The target is an antitoxin VbhA domain-containing protein from Nocardia.

Target sequence: MTEPLPISEEFPDLFDGVPEQEQEAVVQVLASHRLDGMTLTREIVAEAIGYATGELSEAEYDQRVADRAATERG

Starting antibody Fv, with VH and VL each numbered sequentially: VH: EVQLVESGGGLVQPGGSLRLSCAASGFSVSGGPIHWVRQAPGKGLEWVASIATRISFTSYADSVKGRFTISADTSKNTAYLQMNSLRAEDTAVYYCARQTPLITSSGRAAYDFEYWGQGTLVTVSS VL: DIQMTQSPSSLSASVGDRVTITCRASQSIGNRLAWYQQKPGKAPKLLIYSASSLHSGVPSRFSGSRSGTDFTLTISSLQPEDFATYYCQQTSSYWTFGQGTKVEIK

Predicted structure:
Amino acid sequence: MTEPLPISEEFPDLFDGVPEQEQEAVVQVLASHRLDGMTLTREIVAEAIGYATGELSEAEYDQRVADRAATERG
Amino acid sequence: EVQLVESGGGLVQPGGSLRLSCAASGFSVSGGPIHWVRQAPGKGLEWVASIATRISFTSYADSVKGRFTISADTSKNTAYLQMNSLRAEDTAVYYCARQTPLITSSGRAAYDFEYWGQGTLVTVSS
Amino acid sequence: DIQMTQSPSSLSASVGDRVTITCRASQSIGNRLAWYQQKPGKAPKLLIYSASSLHSGVPSRFSGSRSGTDFTLTISSLQPEDFATYYCQQTSSYWTFGQGTKVEIK
Repeated sequence: MTEPLPISEEFPDLFDGVPEQEQEAVVQVLASHRLDGMTLTREIVAEAIGYATGELSEAEYDQRVADRAATERG
Repeated sequence: EVQLVESGGGLVQPGGSLRLSCAASGFSVSGGPIHWVRQAPGKGLEWVASIATRISFTSYADSVKGRFTISADTSKNTAYLQMNSLRAEDTAVYYCARQTPLITSSGRAAYDFEYWGQGTLVTVSS
Repeated sequence: DIQMTQSPSSLSASVGDRVTITCRASQSIGNRLAWYQQKPGKAPKLLIYSASSLHSGVPSRFSGSRSGTDFTLTISSLQPEDFATYYCQQTSSYWTFGQGTKVEIK
């Protein structure tokens, strides 16, 4: 039986250096978004990792999400 | 300036409970993972528990699983370690530490315990 | 579980000596290894992250390297303030520390 690849295997370079247990937690959050109909682009995955790890401040993350939403409304 | 200040340590009998606090300043406890690390007298460092509130992540060392609970209160900017069913082997200095992204020469991030508190002593003895 | 075997457990050296401390991981961890310095009564201090990257403010006499699952911390010319215990830590799966190496000045 073949299972779908985990999101961390779809974008292995983005998860490089992230402890495995934190990777698993990020993957679970992203999988929930995919079940809600979100397409997980490389940009979205990178932003989620940056938010989770603290590379992005809350304000920086919110701005990136808002910017993407504005582009998609066009 | 980033600071972490532990408190709540003390003397407790076996089977007792204590709650440790890790008061953060200069950053939000919701801004990245927080860890508890302990050091028994004359011994090395042992990771105990982790929390990352942004991703609903908690994790525990096998030696404390089921007895200890890590949590955070963002309104007080404080992380906590609730320690129940304490044993003599839980006697240690307990540190909290902040995991941060650190940029390597390749431009990729590493994730390490950059900031540590001063520690608080827990003694479990009759 | 990933075990970190650190050696030696202690050493004595003179000011100016080159000091080498090693850690071996029980499985591949890539570069997910940090080195910490701890002085008596103080919290650990990050020295090296990602096996070889020097943390801000750490003197250049400290360096780290990796060969497979073997990791080395080197102090090129030991100074009196380097009297401390040193720990490696893997961050690949959970957060496991080596047992520590106590460096004593002769």

All structures and outcomes here are computed predictions, not laboratory measurements.

## VH P101A

VH P101A, in CDR-H3, is predicted to leave the stability of the complex about unchanged. Alanine rests against target E55 as proline does, and VH P33 picks up a contact with target T53. The proline ring seems dispensable for this packing. The starting design remains the running best.

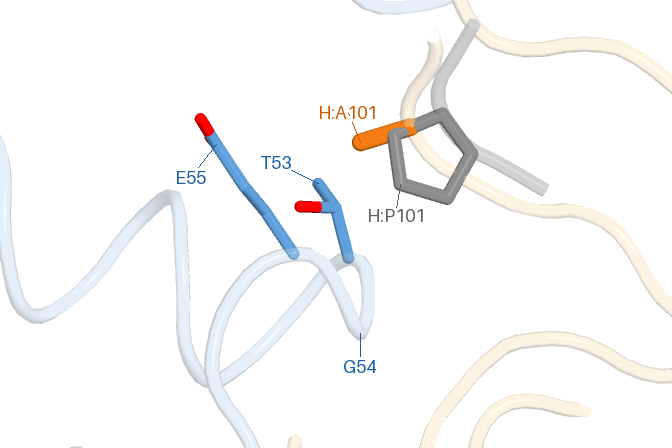
VH P101A, with the old side chain in gray, the new one in orange and target T53, G54 and E55 in blue. These views use one predicted model apiece and draw its polar contacts as dashes; some don't hold up in repeat predictions, and the text doesn't count them.

## VH I55Q

In CDR-H2, VH I55Q is predicted to destabilize the complex. Isoleucine lies against target A25, V26 and A52, a nonpolar patch on the helices. The glutamine variant cannot be placed reliably, so its contacts are unknown, but a polar amide would probably find little there to replace the water it gives up.

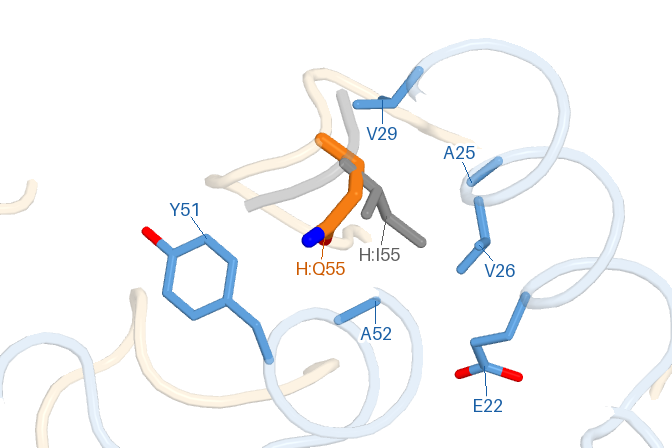
VH I55Q near target A25, V26, V29 and A52.

## VL R32Q

The CDR-L1 mutation VL R32Q is predicted to stabilize the complex, and this variant becomes the running best. Arginine forms a salt bridge with target D16 and touches target G17. Glutamine gives up the bridge, keeps the packing and adds a hydrogen bond to the G17 backbone. On this loop, a backbone bond from a shorter side chain may be worth more than a flexible charge pair.

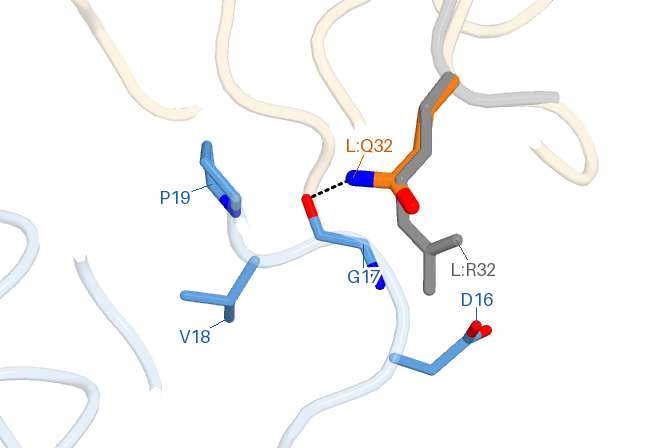
VL R32Q beside target D16, G17, V18 and P19.

## VH I55Y

VH I55Y is predicted to destabilize the complex severely. Whereas isoleucine fits against target A25, V26 and A52, no dependable binding arrangement emerges with tyrosine. The ring may simply be too bulky. Taken with glutamine, this suggests that the patch needs a side chain that is both compact and nonpolar.

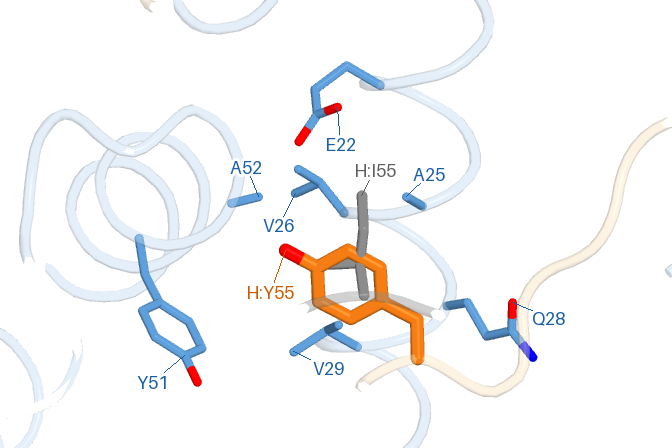
VH I55Y with target A25, V26, Q28, V29 and A52.

## VL Q32H

Putting histidine in CDR-L1, VL Q32H, is predicted to destabilize the complex, so glutamine stays. Its hydrogen bond to the target G17 backbone cannot be checked in the variant, whose placement is uncertain. Histidine can also donate a hydrogen bond, but its rigid ring may not reproduce the reach and angle of the amide.

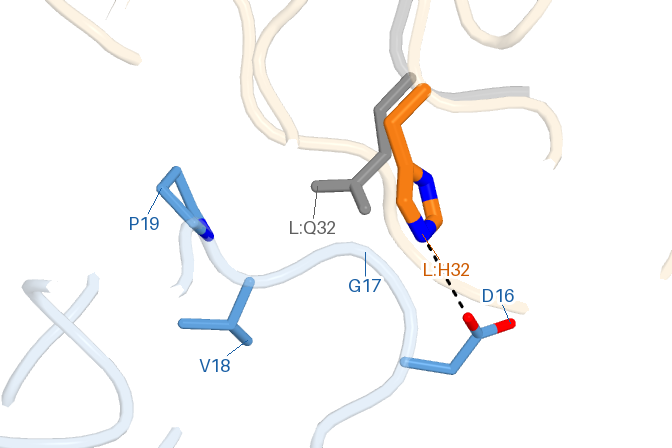
VL Q32H alongside target D16 through P19.

## VL Y94G

Predicted stability hardly moves with VL Y94G in CDR-L3. Tyrosine leans on target Q21 while its backbone hydrogen-bonds to the same residue. Glycine loses the packing but keeps the bond, which suggests that the main chain does the useful work here. The running best retains tyrosine.

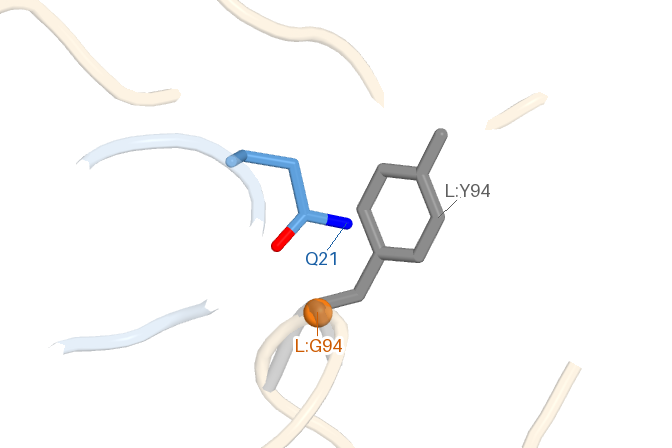
VL Y94G next to target Q21.

## VH R54K

VH R54K, in CDR-H2, is predicted to destabilize the complex greatly. Arginine hydrogen-bonds to the backbone of target Y51 and L56 and also lies against Y51; the lysine variant has no trustworthy placement. Since the charge is preserved, the likely loss is the flat guanidinium group, whose spread of donors can bridge backbone carbonyls in a way that a single amine cannot easily match.

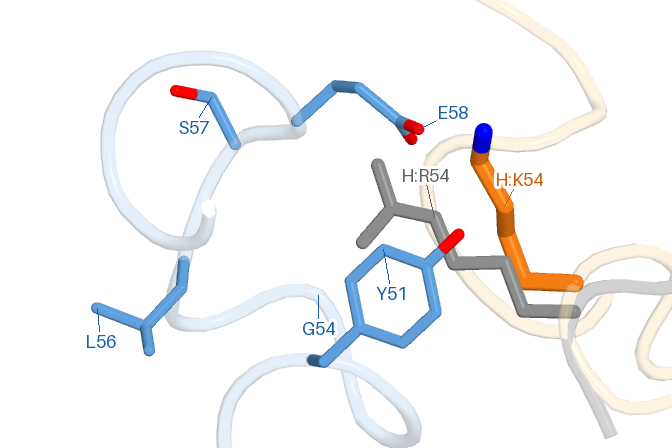
VH R54K laid onto the earlier design's pose, with target Y51, G54, L56, S57 and E58.

## VH F57L

Further along CDR-H2, VH F57L is predicted to destabilize the complex sharply. Phenylalanine covers target Q21, E22 and A25 along one face of a helix, and with leucine it is unclear how the antibody sits. Being hydrophobic is apparently not enough here, so shape may matter too.

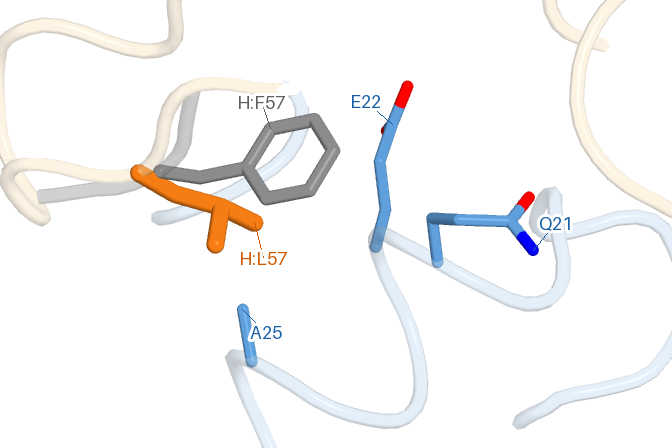
VH F57L overlaid on the earlier design's pose, beside target Q21, E22 and A25.

## VH F57R

A large destabilization is also predicted for VH F57R. Arginine could in principle pair with target E22, but no reliable structure shows it replacing the ring's contacts with target Q21, E22 and A25. A long, charged side chain is plausibly a poor substitute for close packing, even near acidic residues.

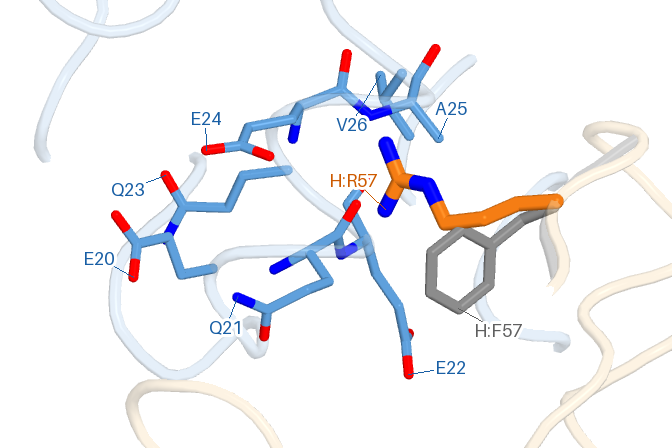
VH F57R superimposed on the earlier design's pose, with target E20 through V26.

## VL S92K

VL S92K, in CDR-L3, is predicted to stabilize the complex and is carried forward. Serine meets target E20 through a hydrogen bond between the two backbones. Lysine keeps that bond, lies along E20 and forms a salt bridge with it. Neighboring VL S93 loses its own hydrogen bond to E20, but the new interactions appear to outweigh that cost.

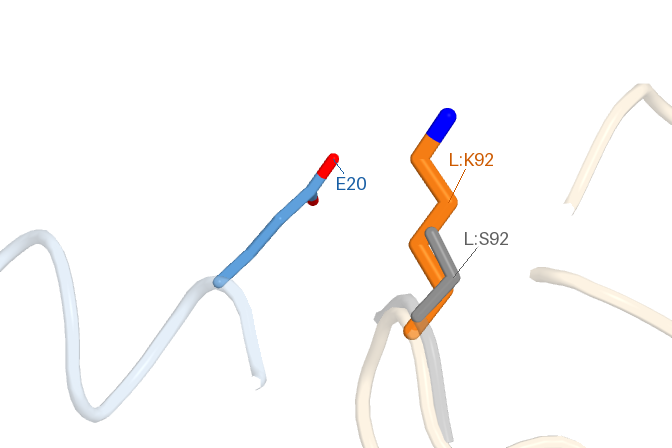
VL S92K and target E20.

## VL Y94L

With VL Y94L, the complex is predicted to be about as stable as before, and the running best stands. Leucine preserves both the backbone hydrogen bond and the packing at target Q21. Nearby, VL S93 gains contact with target E20 while VL W95 loses contact with target E22. As with glycine, side-chain identity seems to matter little.

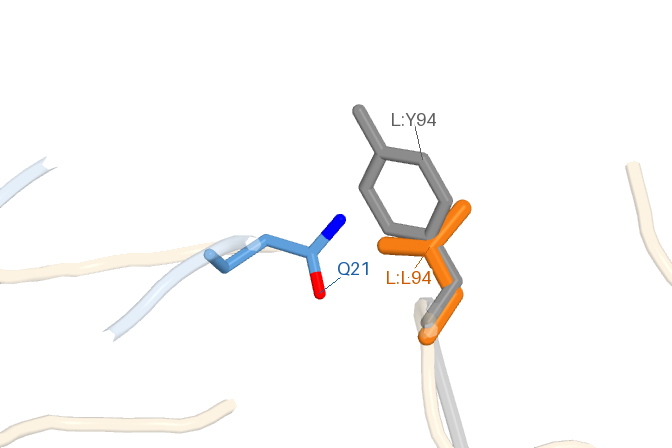
VL Y94L beside target Q21.

## VH A52N

The CDR-H2 mutation VH A52N is predicted to stabilize the complex and joins the running best. The antibody's alanine makes no consistent contact, whereas asparagine hydrogen-bonds to the backbone of target A52. VL W95 loses its packing against target E22, but giving an idle position a polar contact probably more than compensates.

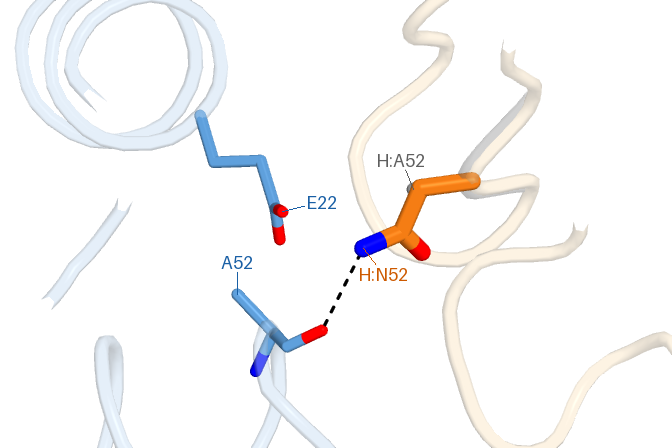
VH A52N with target E22 and A52.

## VH A109K

In CDR-H3, VH A109K is predicted to stabilize the complex, giving a new running best. Alanine only grazes target D16 and E55, while lysine reaches far enough to form a salt bridge with E55, the likeliest source of the gain. The surroundings shift as well. VH I55 adds contact with target V29 and VL W95 regains target E22, while VH Y111 loses a hydrogen bond to target E55 and VL K92 its packing against target E20.

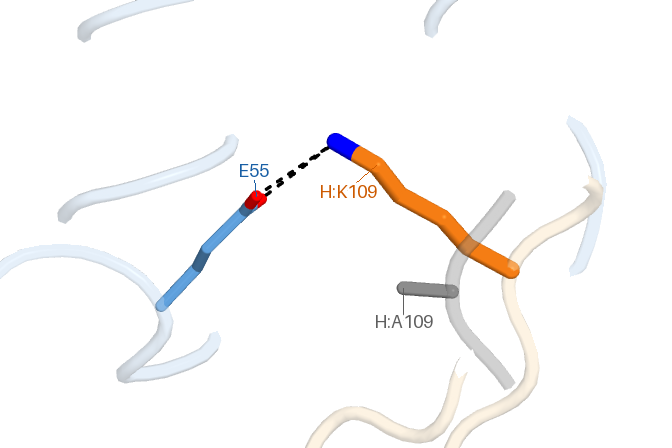
VH A109K next to target E55.

## VH Y111R

VH Y111R, also in CDR-H3, is predicted to destabilize the complex heavily. Tyrosine spans target G17 and V18 in a loop and T53 on a helix. The arginine variant settles into no convincing arrangement, so one can only infer that the broad ring fills the space between these segments better than a flexible, charged chain.

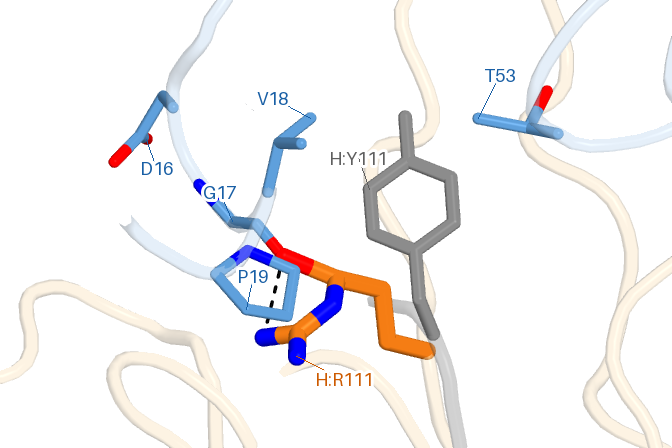
VH Y111R among target D16, G17, V18, P19 and T53.

## VH G31L

In CDR-H1, VH G31L is predicted to destabilize the complex. Glycine just brushes target G54; leucine packs against it, and VH R54 gains a salt bridge with target E58. These added contacts do not explain the outcome. The loop may depend on glycine's backbone freedom, though that is conjecture.

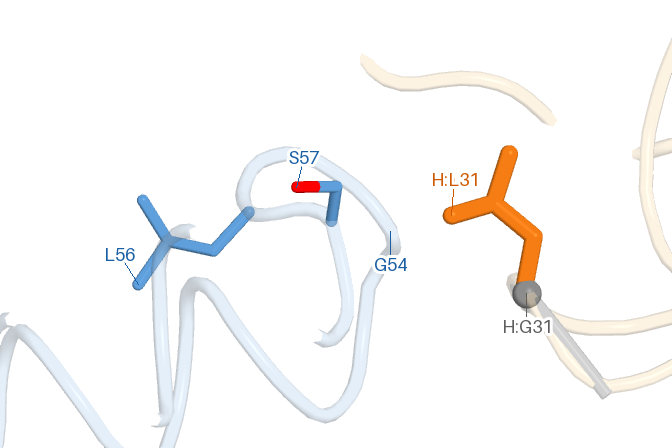
VH G31L near target G54, L56 and S57.

## VL W95K

VL W95K, in CDR-L3, is predicted to destabilize the complex. Tryptophan rests on target P19 and E22, whereas lysine finds no lasting partner despite the nearby carboxylate. VH N52 and I55 gain contacts with target E22, and VH K109 adds packing against target E55, but VH I55 loses target V26 and V29 and VH F57 loses target E22. The indole may therefore both provide packing and help keep CDR-H2 seated.

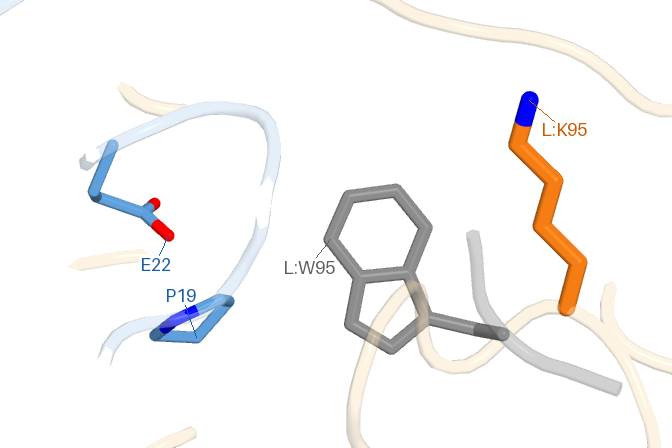
VL W95K with target P19 and E22.

## VH F57I

VH F57I is predicted neither to stabilize nor to destabilize the complex appreciably, so phenylalanine stays. Isoleucine covers the same target residues, Q21, E22 and A25. VH I55 trades target V26 and V29 for E22, VL W95 loses target E22, and VL K92 and S93 gain packing against target E20.

An aromatic ring is thus not essential in this setting. Isoleucine's branching may suit the helix better than leucine's, but leucine was tested before VL S92K, VH A52N and VH A109K were present, so shape and background cannot be separated.

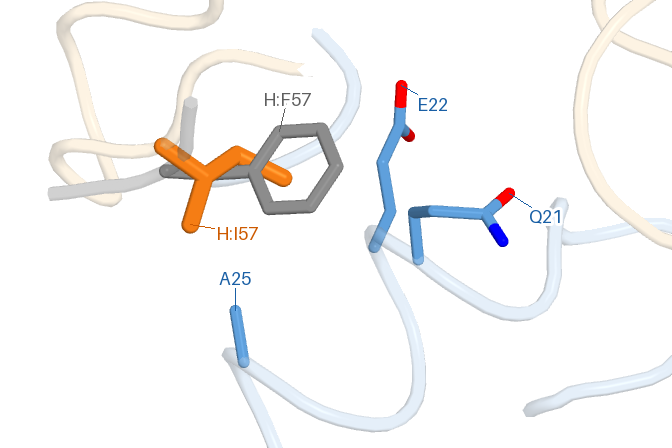
VH F57I beside target Q21, E22 and A25.

## VH Q99R

At the base of CDR-H3, VH Q99R is predicted to destabilize the complex strongly. Glutamine hydrogen-bonds to target E22; arginine forms a salt bridge there and touches target P19, while VH K109 adds packing against target E55. However, VL Y94 loses its backbone bond to target Q21, and VL W95 its contact with target E22. The larger side chain may crowd CDR-L3 away from the helix, costing more than the charge pair returns.

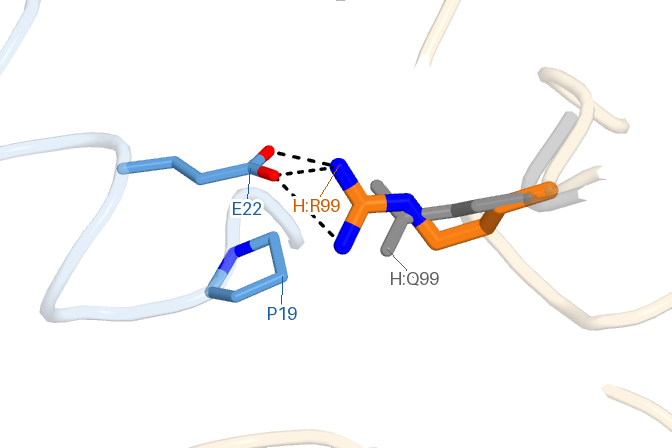
VH Q99R near target P19 and E22.

## The overall best design

The best design combines VL R32Q, VL S92K, VH A52N and VH A109K. Together they are predicted to stabilize the complex greatly relative to the start, and the interface is modelled with confidence.

Final sequence: VH: EVQLVESGGGLVQPGGSLRLSCAASGFSVSGGPIHWVRQAPGKGLEWVASINTRISFTSYADSVKGRFTISADTSKNTAYLQMNSLRAEDTAVYYCARQTPLITSSGRKAYDFEYWGQGTLVTVSS VL: DIQMTQSPSSLSASVGDRVTITCRASQSIGNQLAWYQQKPGKAPKLLIYSASSLHSGVPSRFSGSRSGTDFTLTISSLQPEDFATYYCQQTKSYWTFGQGTKVEIK

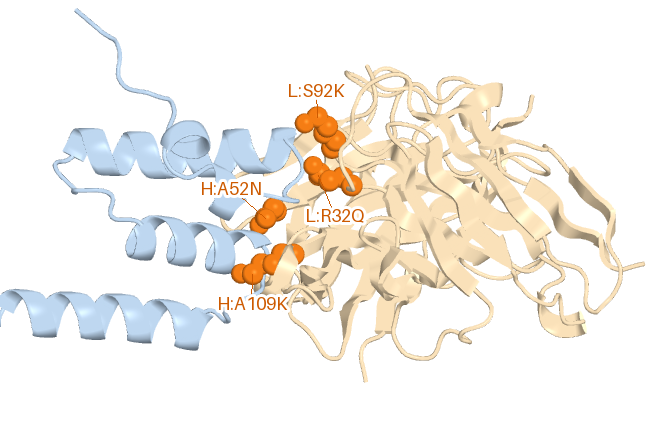
The whole final complex, with the target in pale blue, the antibody in pale orange and the side chains that differ from the start as orange spheres.

## What this target wants from a binder

The predictions favor a core of well-fitted packing: a compact nonpolar side chain at VH 55 against target A25, V26, V29 and A52, and phenylalanine at VH 57 across target Q21, E22 and A25, with isoleucine an alternative in the final background. They also favor keeping the aromatic rings of VH Y111, against target G17, V18 and T53, and VL W95, against target P19 and E22.

Around that core, they reward hydrogen bonds to the target's backbone, from VH R54 to target Y51 and L56, VH N52 to target A52, and VL Q32 to target G17. Glutamine is preferred to arginine at VH 99 as a partner for target E22. Lysines at VL 92 and VH 109 pair with target E20 and E55, respectively, in each case replacing a small side chain that does little. VL 94 and VH 101 tolerate the substitutions tried, without predicted gain.

The predictions argue against glutamine or a bulky ring at VH 55, leucine at VH 31 or VH 57, histidine at VL 32, and treating lysine as equivalent to arginine at VH 54. Although the site is acidic, they also disfavor putting positive charge in place of VH F57, VH Q99, VH Y111 or VL W95. Added charge is expected to help where it reaches a carboxylate while leaving the core packing and backbone hydrogen bonds intact.